Shaping a nanobody against a bacterial toxin

The surface covered by this nanobody lay on a bacterial toxin, or possibly one domain of it. It combined strands bearing leucine and isoleucine side chains, the loops beside them, and a helix with polar and charged residues. All structures and changes in binding described here were predicted by computation, and none was measured.

Target sequence: MIANLLEVNQIKLSIQSKKNEVINFLEKLNAILCDNDFNADTDIILIRKKKKKEEEPFSTPYTLLDLDYDVSDVINRLKELTLEEYAETLIDKDDLNPPLLFVFGKELKEKQIYVKVKVKGNRRKHVLCVSFHYAKEKMSFPYA

Starting nanobody: EVQLVESGGGLVQAGGSLRLSCVASGIGANLKAMAWYRQPPGNERDWVATIFGERTFYADSVKGRFTVSRDNAKNTLYLQMNSLEPEDTATYYCWDYYREIWGQGTLVTVSS

Predicted starting complex, target first:
Amino acid sequence: MIANLLEVNQIKLSIQSKKNEVINFLEKLNAILCDNDFNADTDIILIRKKKKKEEEPFSTPYTLLDLDYDVSDVINRLKELTLEEYAETLIDKDDLNPPLLFVFGKELKEKQIYVKVKVKGNRRKHVLCVSFHYAKEKMSFPYA
Amino acid sequence: EVQLVESGGGLVQAGGSLRLSCVASGIGANLKAMAWYRQPPGNERDWVATIFGERTFYADSVKGRFTVSRDNAKNTLYLQMNSLEPEDTATYYCWDYYREIWGQGTLVTVSS
């Protein structure tokens, strides 16, 4: 199922997670994505938020189309995320439910991809990829 | 392992005040990203307040009446609750965003 959610005004604050906190997140992320029983239809949700015309090139729908990416391509890029690609940890002040959002920057040849992701669920966890789009501004990586 | 223990709940009359505490114990405990939630009887858990780095945030229903703070020396998160209303009756929980753990809760009952 593709969720066509309007982007909530949700990313207001940033902190820097410690190295071990980022590593723990990446372990949880990969435990889902690399499970032998992984099912892309149920275990990952990719948000395809549209943006205003002037920001459209930095939207997930535009980026996926320009890259000719489907969900499996996004999954493979998520599996490749490293501590060195970590940028920041966010909360959404309008939706302060746990867990936190982790932001990474993924280099693809000549372009940088802004990736915002969290792991949700109690007993059956799933990946929520909130953003996968060309970065509007150069990203910084505290552990690079 | 880190554990969170809430305390300070009780019975109070409307208009009264209470101060809740959440003590974090265990190696690696820190209070950089913490929240208070509450679960009214028979309802879902609702967000109350968050402390995130040096910033604080409040649900509209408690803004101006509740204050979240922390004492890092005591590894304790506080919720000062003033001008309590019957609608504030709930079990209050603290939440650690990084460790993704809840405390066991402390009951607050506000009577008319």

Numbering ran sequentially along each chain, not by an antibody scheme. At the start, the binder's CDR2 set F52 and F57 against the strands. Its CDR3 reached the target's loop residues P98 and L100 and helix residues E21 and K28. Each mutant was made from the best design so far, called the parent sequence, and compared with it.

The first mutation was R55F, at a CDR2 arginine with no lasting hold on the target. It yielded a binder predicted to grip the target far more firmly than the parent sequence, and it was kept. F55 rested against target L13, suggesting that a ring suited this nonpolar spot better than a flexible, charged chain. Elsewhere, binder N30 gained a hydrogen bond to target E21, binder K32 engaged target I15 and the backbone of Q16, and binder Y37 left target P98.

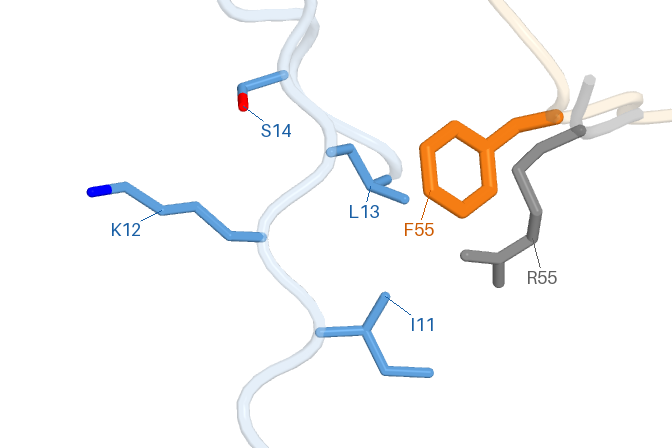
R55F beside target I11, K12, L13 and S14, with the old side chain in gray, the new one in orange and target residues in blue. The close-ups each come from a single predicted structure, whose polar contacts are dashed; some don't hold up in repeat predictions, and the text doesn't count them.

F52L+F57L changed two CDR2 rings. F52 had lain against target S14, I15, L90, I91 and L100, and F57 against target L13 and L96. With both leucines in place, the modelled binder greatly underperformed the parent sequence, which was retained. The mutant could not be placed reliably on the target. Leucine is nonpolar but lacks a broad, flat face, so lost packing was a plausible cause, at either position or both.

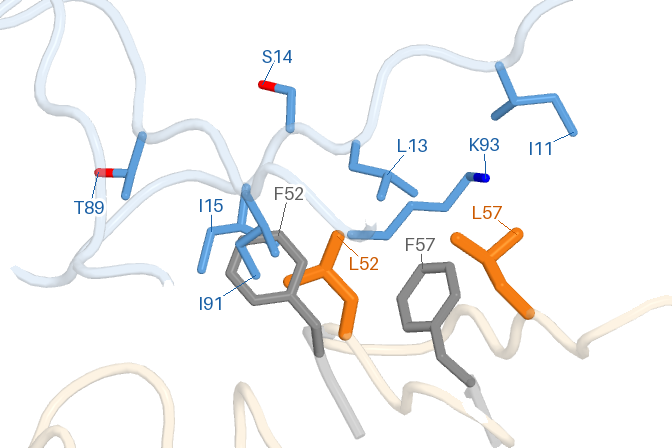
F52L+F57L among target L13, S14, I15, T89, I91 and K93.

F55H+E100Q altered the ring touching target L13 and the CDR3 glutamate that formed a salt bridge with target K28. The pair was predicted to reduce affinity sharply relative to the parent sequence and was dropped. No dependable binding arrangement emerged. A more polar ring or the missing negative charge might have been responsible, but their effects could not be separated.

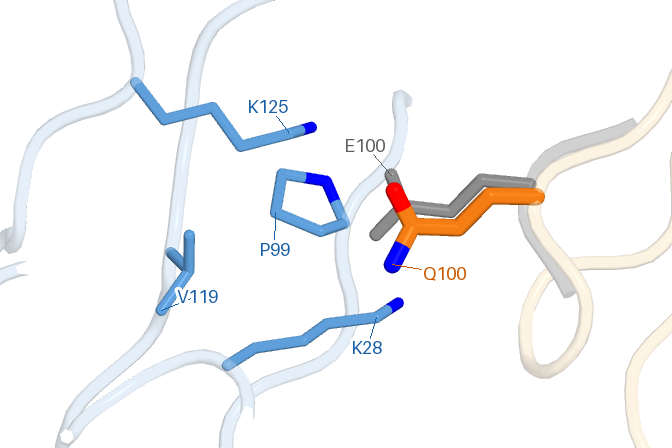
E100Q near target K28, P99, V119 and K125, with the mutant laid onto the earlier design's pose.

E100W replaced the same partner of target K28, this time alone. Benchmarked against the parent sequence, it ranked far lower for predicted binding and was set aside. The tryptophan lay against target P99, V119 and K125, while binder Y98 gained a backbone hydrogen bond to target K28 and lost touch with I15. The added packing apparently could not substitute for a glutamate near these lysines.

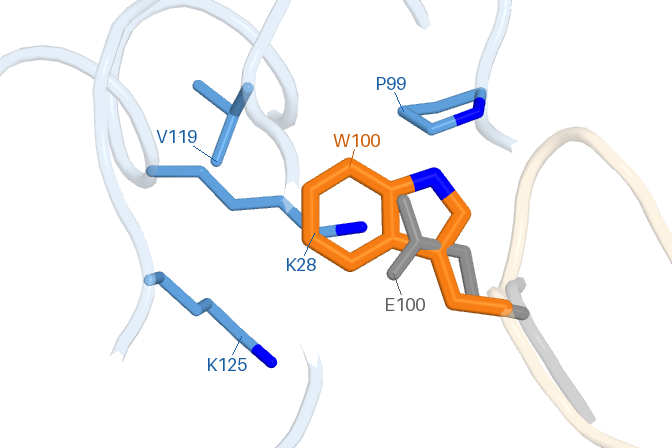
E100W with target K28, P99, V119 and K125.

Y97E replaced a CDR3 tyrosine that contacted target I91, P98 and L100 and hydrogen-bonded to the backbone of L96. When binding was computed, the result was a large loss relative to the parent sequence, and the tyrosine stayed. The mutant found no well-defined seat on the target, probably because a charged carboxylate was costly to bury among nonpolar side chains and could not cover them as the ring had.

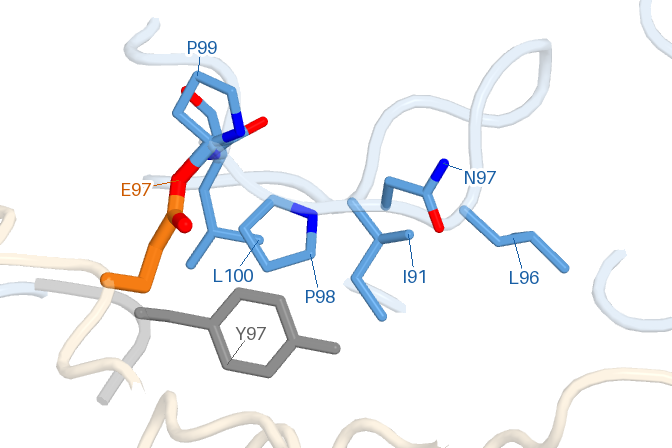
Y97E beside target I91, L96, P98 and L100.

K32M+F52I changed a CDR1 lysine that touched target I15 and hydrogen-bonded to the backbone of Q16, along with the ring seated among target S14, I15, L90, I91 and L100. So altered, the nanobody was expected to bind far less readily than the parent sequence, and neither mutation was kept. Its position became uncertain. Methionine's inability to donate a side-chain hydrogen bond could have mattered, as could trading a flat ring for a branched chain.

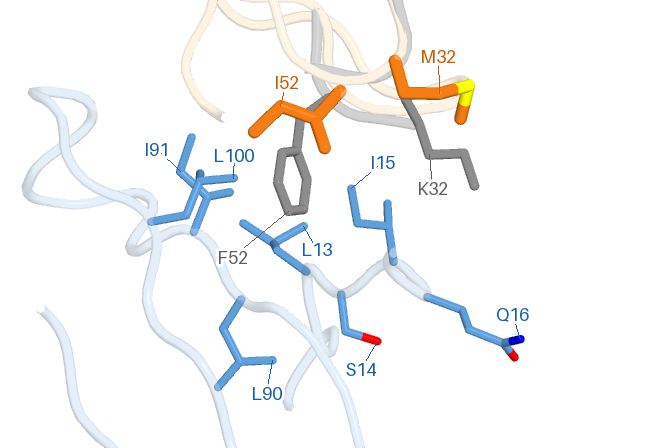
K32M+F52I near target S14, I15, Q16, I91 and L100, with the mutant overlaid on the earlier design's pose.

K32N+F57W changed that lysine again, together with the phenylalanine touching target L13 and L96. It yielded a binder predicted to grip the target more firmly than the parent sequence, and both mutations were carried forward. N32 only grazed target I15 and Q16, whereas W57 spread across L13, I91 and K93. Binder Y98 lost contact with target I15, and binder E100 lost its salt bridge to K28. The larger ring may have outweighed these losses, though neither mutation was tested alone.

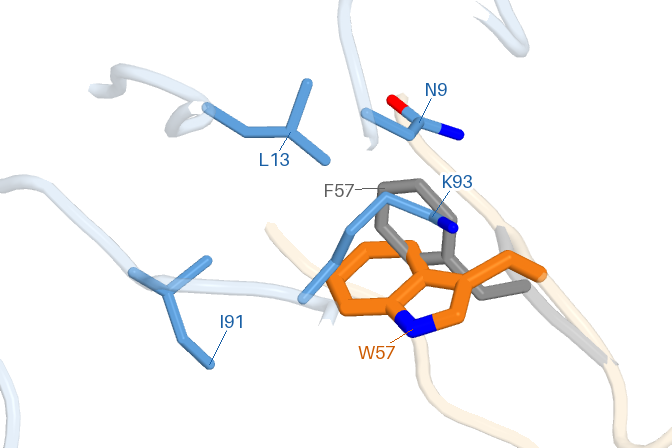
F57W with target N9, L13, I91 and K93, the old binder being laid onto the new pose.

G53N added a side chain at a CDR2 glycine that brushed target I15. With it in place, the modelled binder fell far short of the parent sequence, so glycine remained. No reliable complex was obtained to explain why. There may have been too little room, or the loop may have needed a backbone shape that glycine adopts most easily.

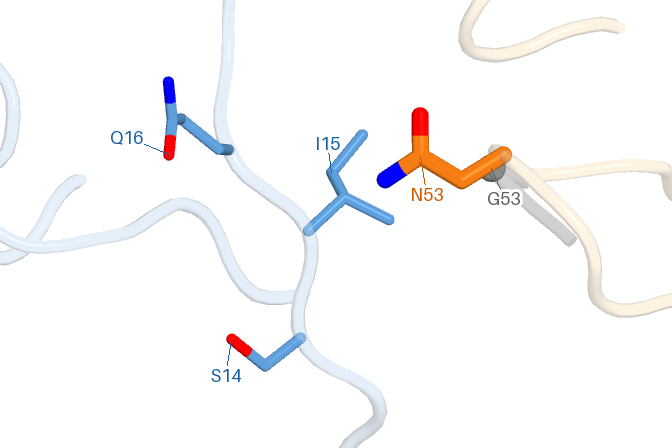
G53N next to target S14, I15 and Q16, with the mutant superimposed on the earlier design's pose.

F52Y added a hydroxyl to the ring now surrounded by target L13, S14, I15, T89, L90 and I91. Compared with the parent sequence, it was predicted to reduce affinity greatly and was discarded. The binder's placement was unresolved. A snug, largely nonpolar site would plausibly offer the hydroxyl neither space nor a hydrogen-bond partner.

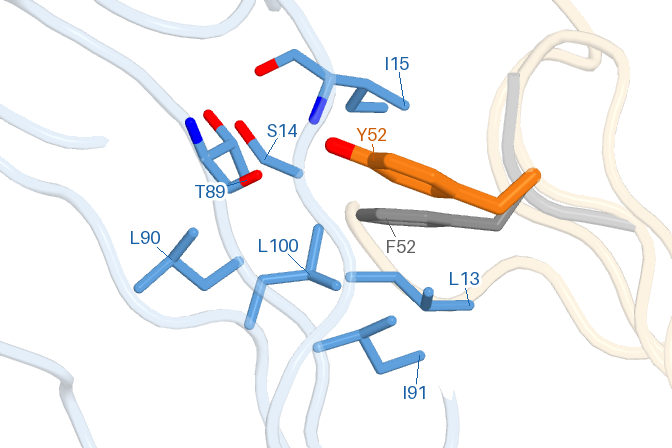
F52Y among target L13, I15, T89, I91 and L100, with the mutant laid onto the earlier design's pose.

F52W put a double ring among those same strand residues. Set against the parent sequence, it ranked far lower for computed binding and was rejected. Again there was no trustworthy arrangement. Being aromatic seemed insufficient here, and the site probably selected for phenylalanine's size and shape.

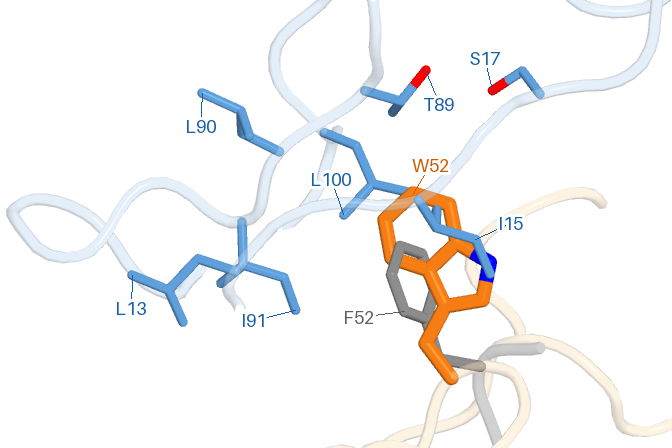
F52W with target L13, I15, S17, T89, I91 and L100.

E100D shortened the binder glutamate, which by now only skimmed target P99 and K125. The predicted result was a large loss of binding relative to the parent sequence, and glutamate was retained. D100 made no persistent contact. Since the charge was unchanged, reach toward the target's lysines may have mattered, although such faint contacts hardly explained the size of the loss.

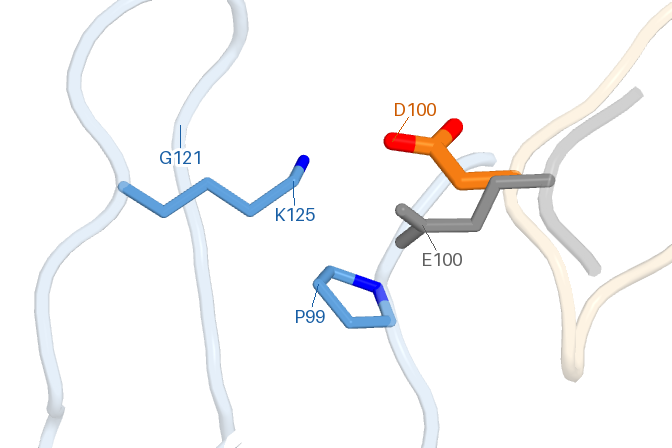
E100D near target P99, G121 and K125.

R99W replaced a CDR3 arginine that formed a salt bridge with target E21. The nanobody was now expected to bind more readily than the parent sequence, and the mutation was adopted. W99 lay against N24 on the target helix, while binder N30 gained packing with target K18 and E21 and a hydrogen bond to N20. An exposed salt bridge often contributes little because water competes for both charges, so the new packing and closer CDR1 fit may have been worth more.

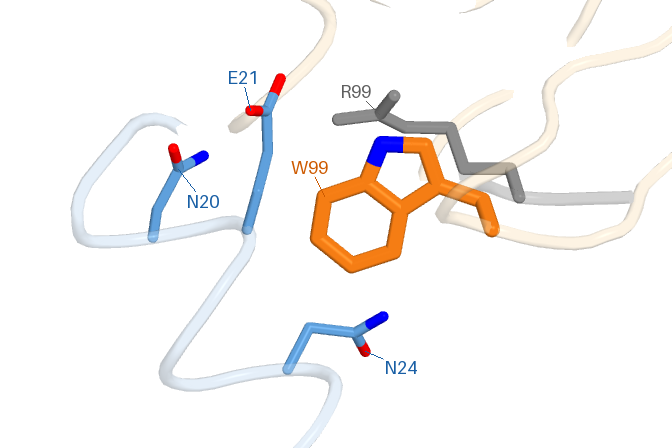
R99W beside target N20, E21 and N24.

W57N changed the tryptophan that covered target L13, I91 and K93 and hydrogen-bonded to the K93 backbone. It yielded a binder predicted to hold the target far less firmly than the parent sequence and was not kept. N57 had no stable partner, and binder N30 lost its recently gained contacts. A small amide presumably could not span this nonpolar patch, and the effect seemed to spread to CDR1.

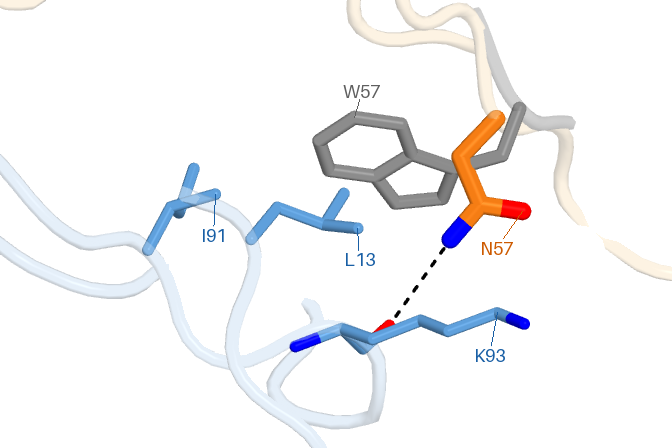
W57N with target L13, I91 and K93.

Y98N altered a CDR3 tyrosine that hydrogen-bonded to target S17 and E21, lay against both and against L100 and F102, and made backbone hydrogen bonds to N24 and K28. With asparagine in place, the modelled binder underperformed the parent sequence, which stood. N98 kept its contacts with target E21 and the backbone bond to N24 but lost the rest, and binder N30 loosened too. Polar contacts alone apparently did only part of the tyrosine's job.

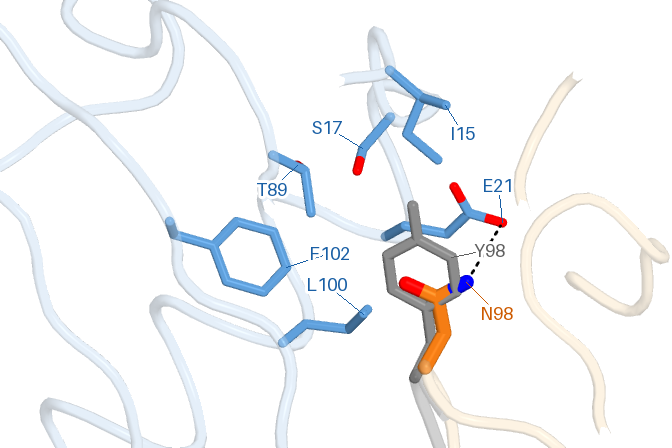
Y98N among target S17, E21, L100 and F102.

W57D placed an acid where the tryptophan met target L13, I91 and K93. Relative to the parent sequence, it was predicted to weaken affinity markedly and was dropped. D57 touched target L96 instead and formed no salt bridge with K93, while binder N30 and N32 lost contacts with the helix. As with asparagine, the likely cost was the missing ring surface.

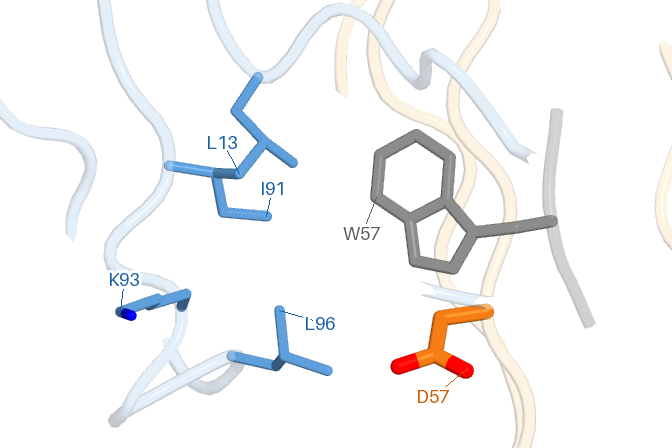
W57D beside target L13, I91, K93 and L96.

Y98L returned to the tyrosine spanning the target's polar S17 and E21 and nonpolar L100 and F102. Benchmarked against the parent sequence, it ranked far lower for predicted binding and was set aside. L98 still touched target E21, L100 and F102, but the position's hydrogen bonds were gone, and binder N30 again lost contacts. Together with the milder loss from asparagine, this suggested that both packing and hydrogen bonding mattered, the latter perhaps more.

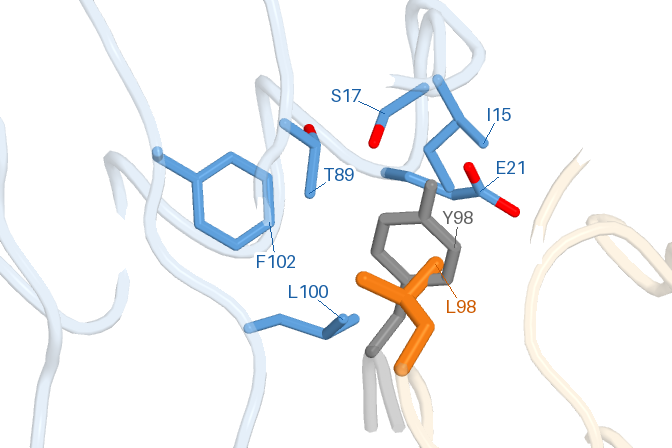
Y98L with target S17, E21, L100 and F102.

Y97V changed the neighbouring tyrosine, then resting on target I91 and L100. Computed binding showed a large loss relative to the parent sequence, so the mutation was discarded. V97 reached only target L100, the binder shifted, and its N30 and N32 lost contacts with the helix. With both glutamate and valine faring poorly, the position seemed to need the reach of a large ring.

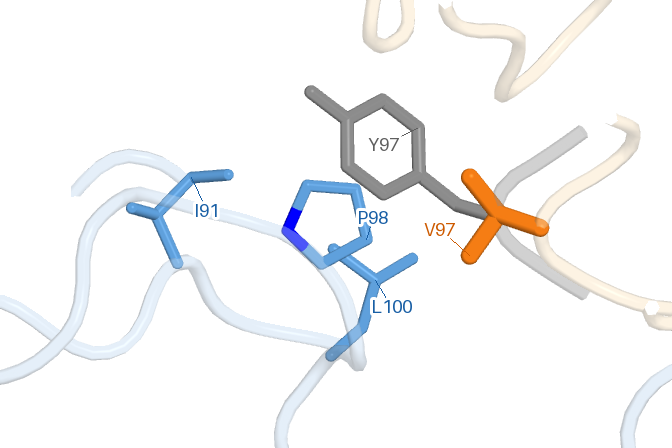
Y97V near target I91, P98 and L100.

F52W was tried again, now alongside W99, with the phenylalanine enclosed by target L13, S14, I15, T89, L90, I91 and L100. The mutant was expected to bind far less readily than the parent sequence and was rejected. It had no clear placement, suggesting that the site still could not accommodate the larger ring.

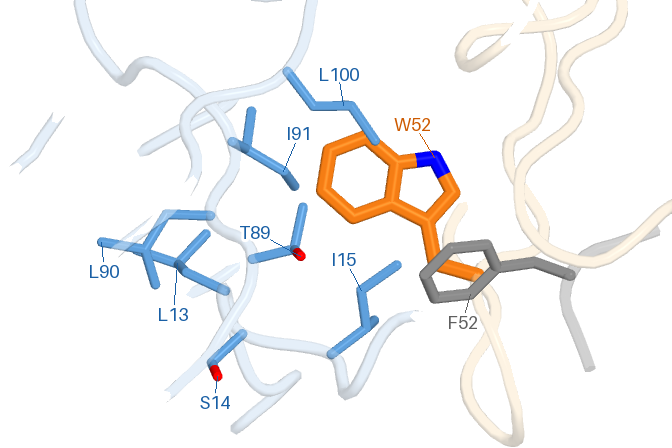
F52W among target L13, S14, I15, T89, L90, I91 and L100.

The best design overall carried K32N+R55F+F57W+R99W. It ranked far above the starting nanobody for predicted binding, and its interface was modelled with confidence.

Final nanobody: EVQLVESGGGLVQAGGSLRLSCVASGIGANLNAMAWYRQPPGNERDWVATIFGEFTWYADSVKGRFTVSRDNAKNTLYLQMNSLEPEDTATYYCWDYYWEIWGQGTLVTVSS

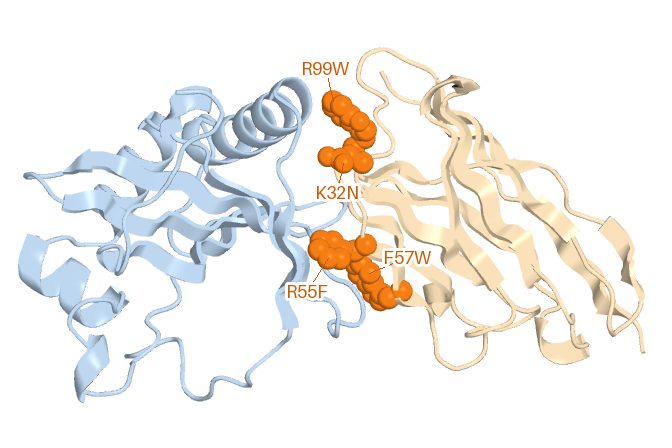
The whole final complex, with the target in pale blue, the binder in pale orange and the side chains that differ from the start as orange spheres.

Against this target, the predictions favored an aromatic CDR2 over the strands bearing L13, I15 and I91: phenylalanine at binder positions 52 and 55 and a broad ring such as tryptophan at 57, with glycine kept at 53. In CDR3 they favored tyrosine at 97 to cover target I91 and L100, tyrosine at 98 to combine packing with hydrogen bonds to S17 and E21, and tryptophan at 99 against the helix. Binder position 100 did best as glutamate, which in the final model formed salt bridges with target K28 and K125. In CDR1, the G28 backbone and the asparagines at 30 and 32 supplied hydrogen bonds to target N20 or E21.

The predictions argued against enlarging the ring at binder position 52 or adding a hydroxyl to it, against replacing the rings at 57, 97 or 98 with smaller or charged side chains, and against shortening or removing the acid at 100. They favored rings fitted to each patch of the target, with polar partners kept along its helix.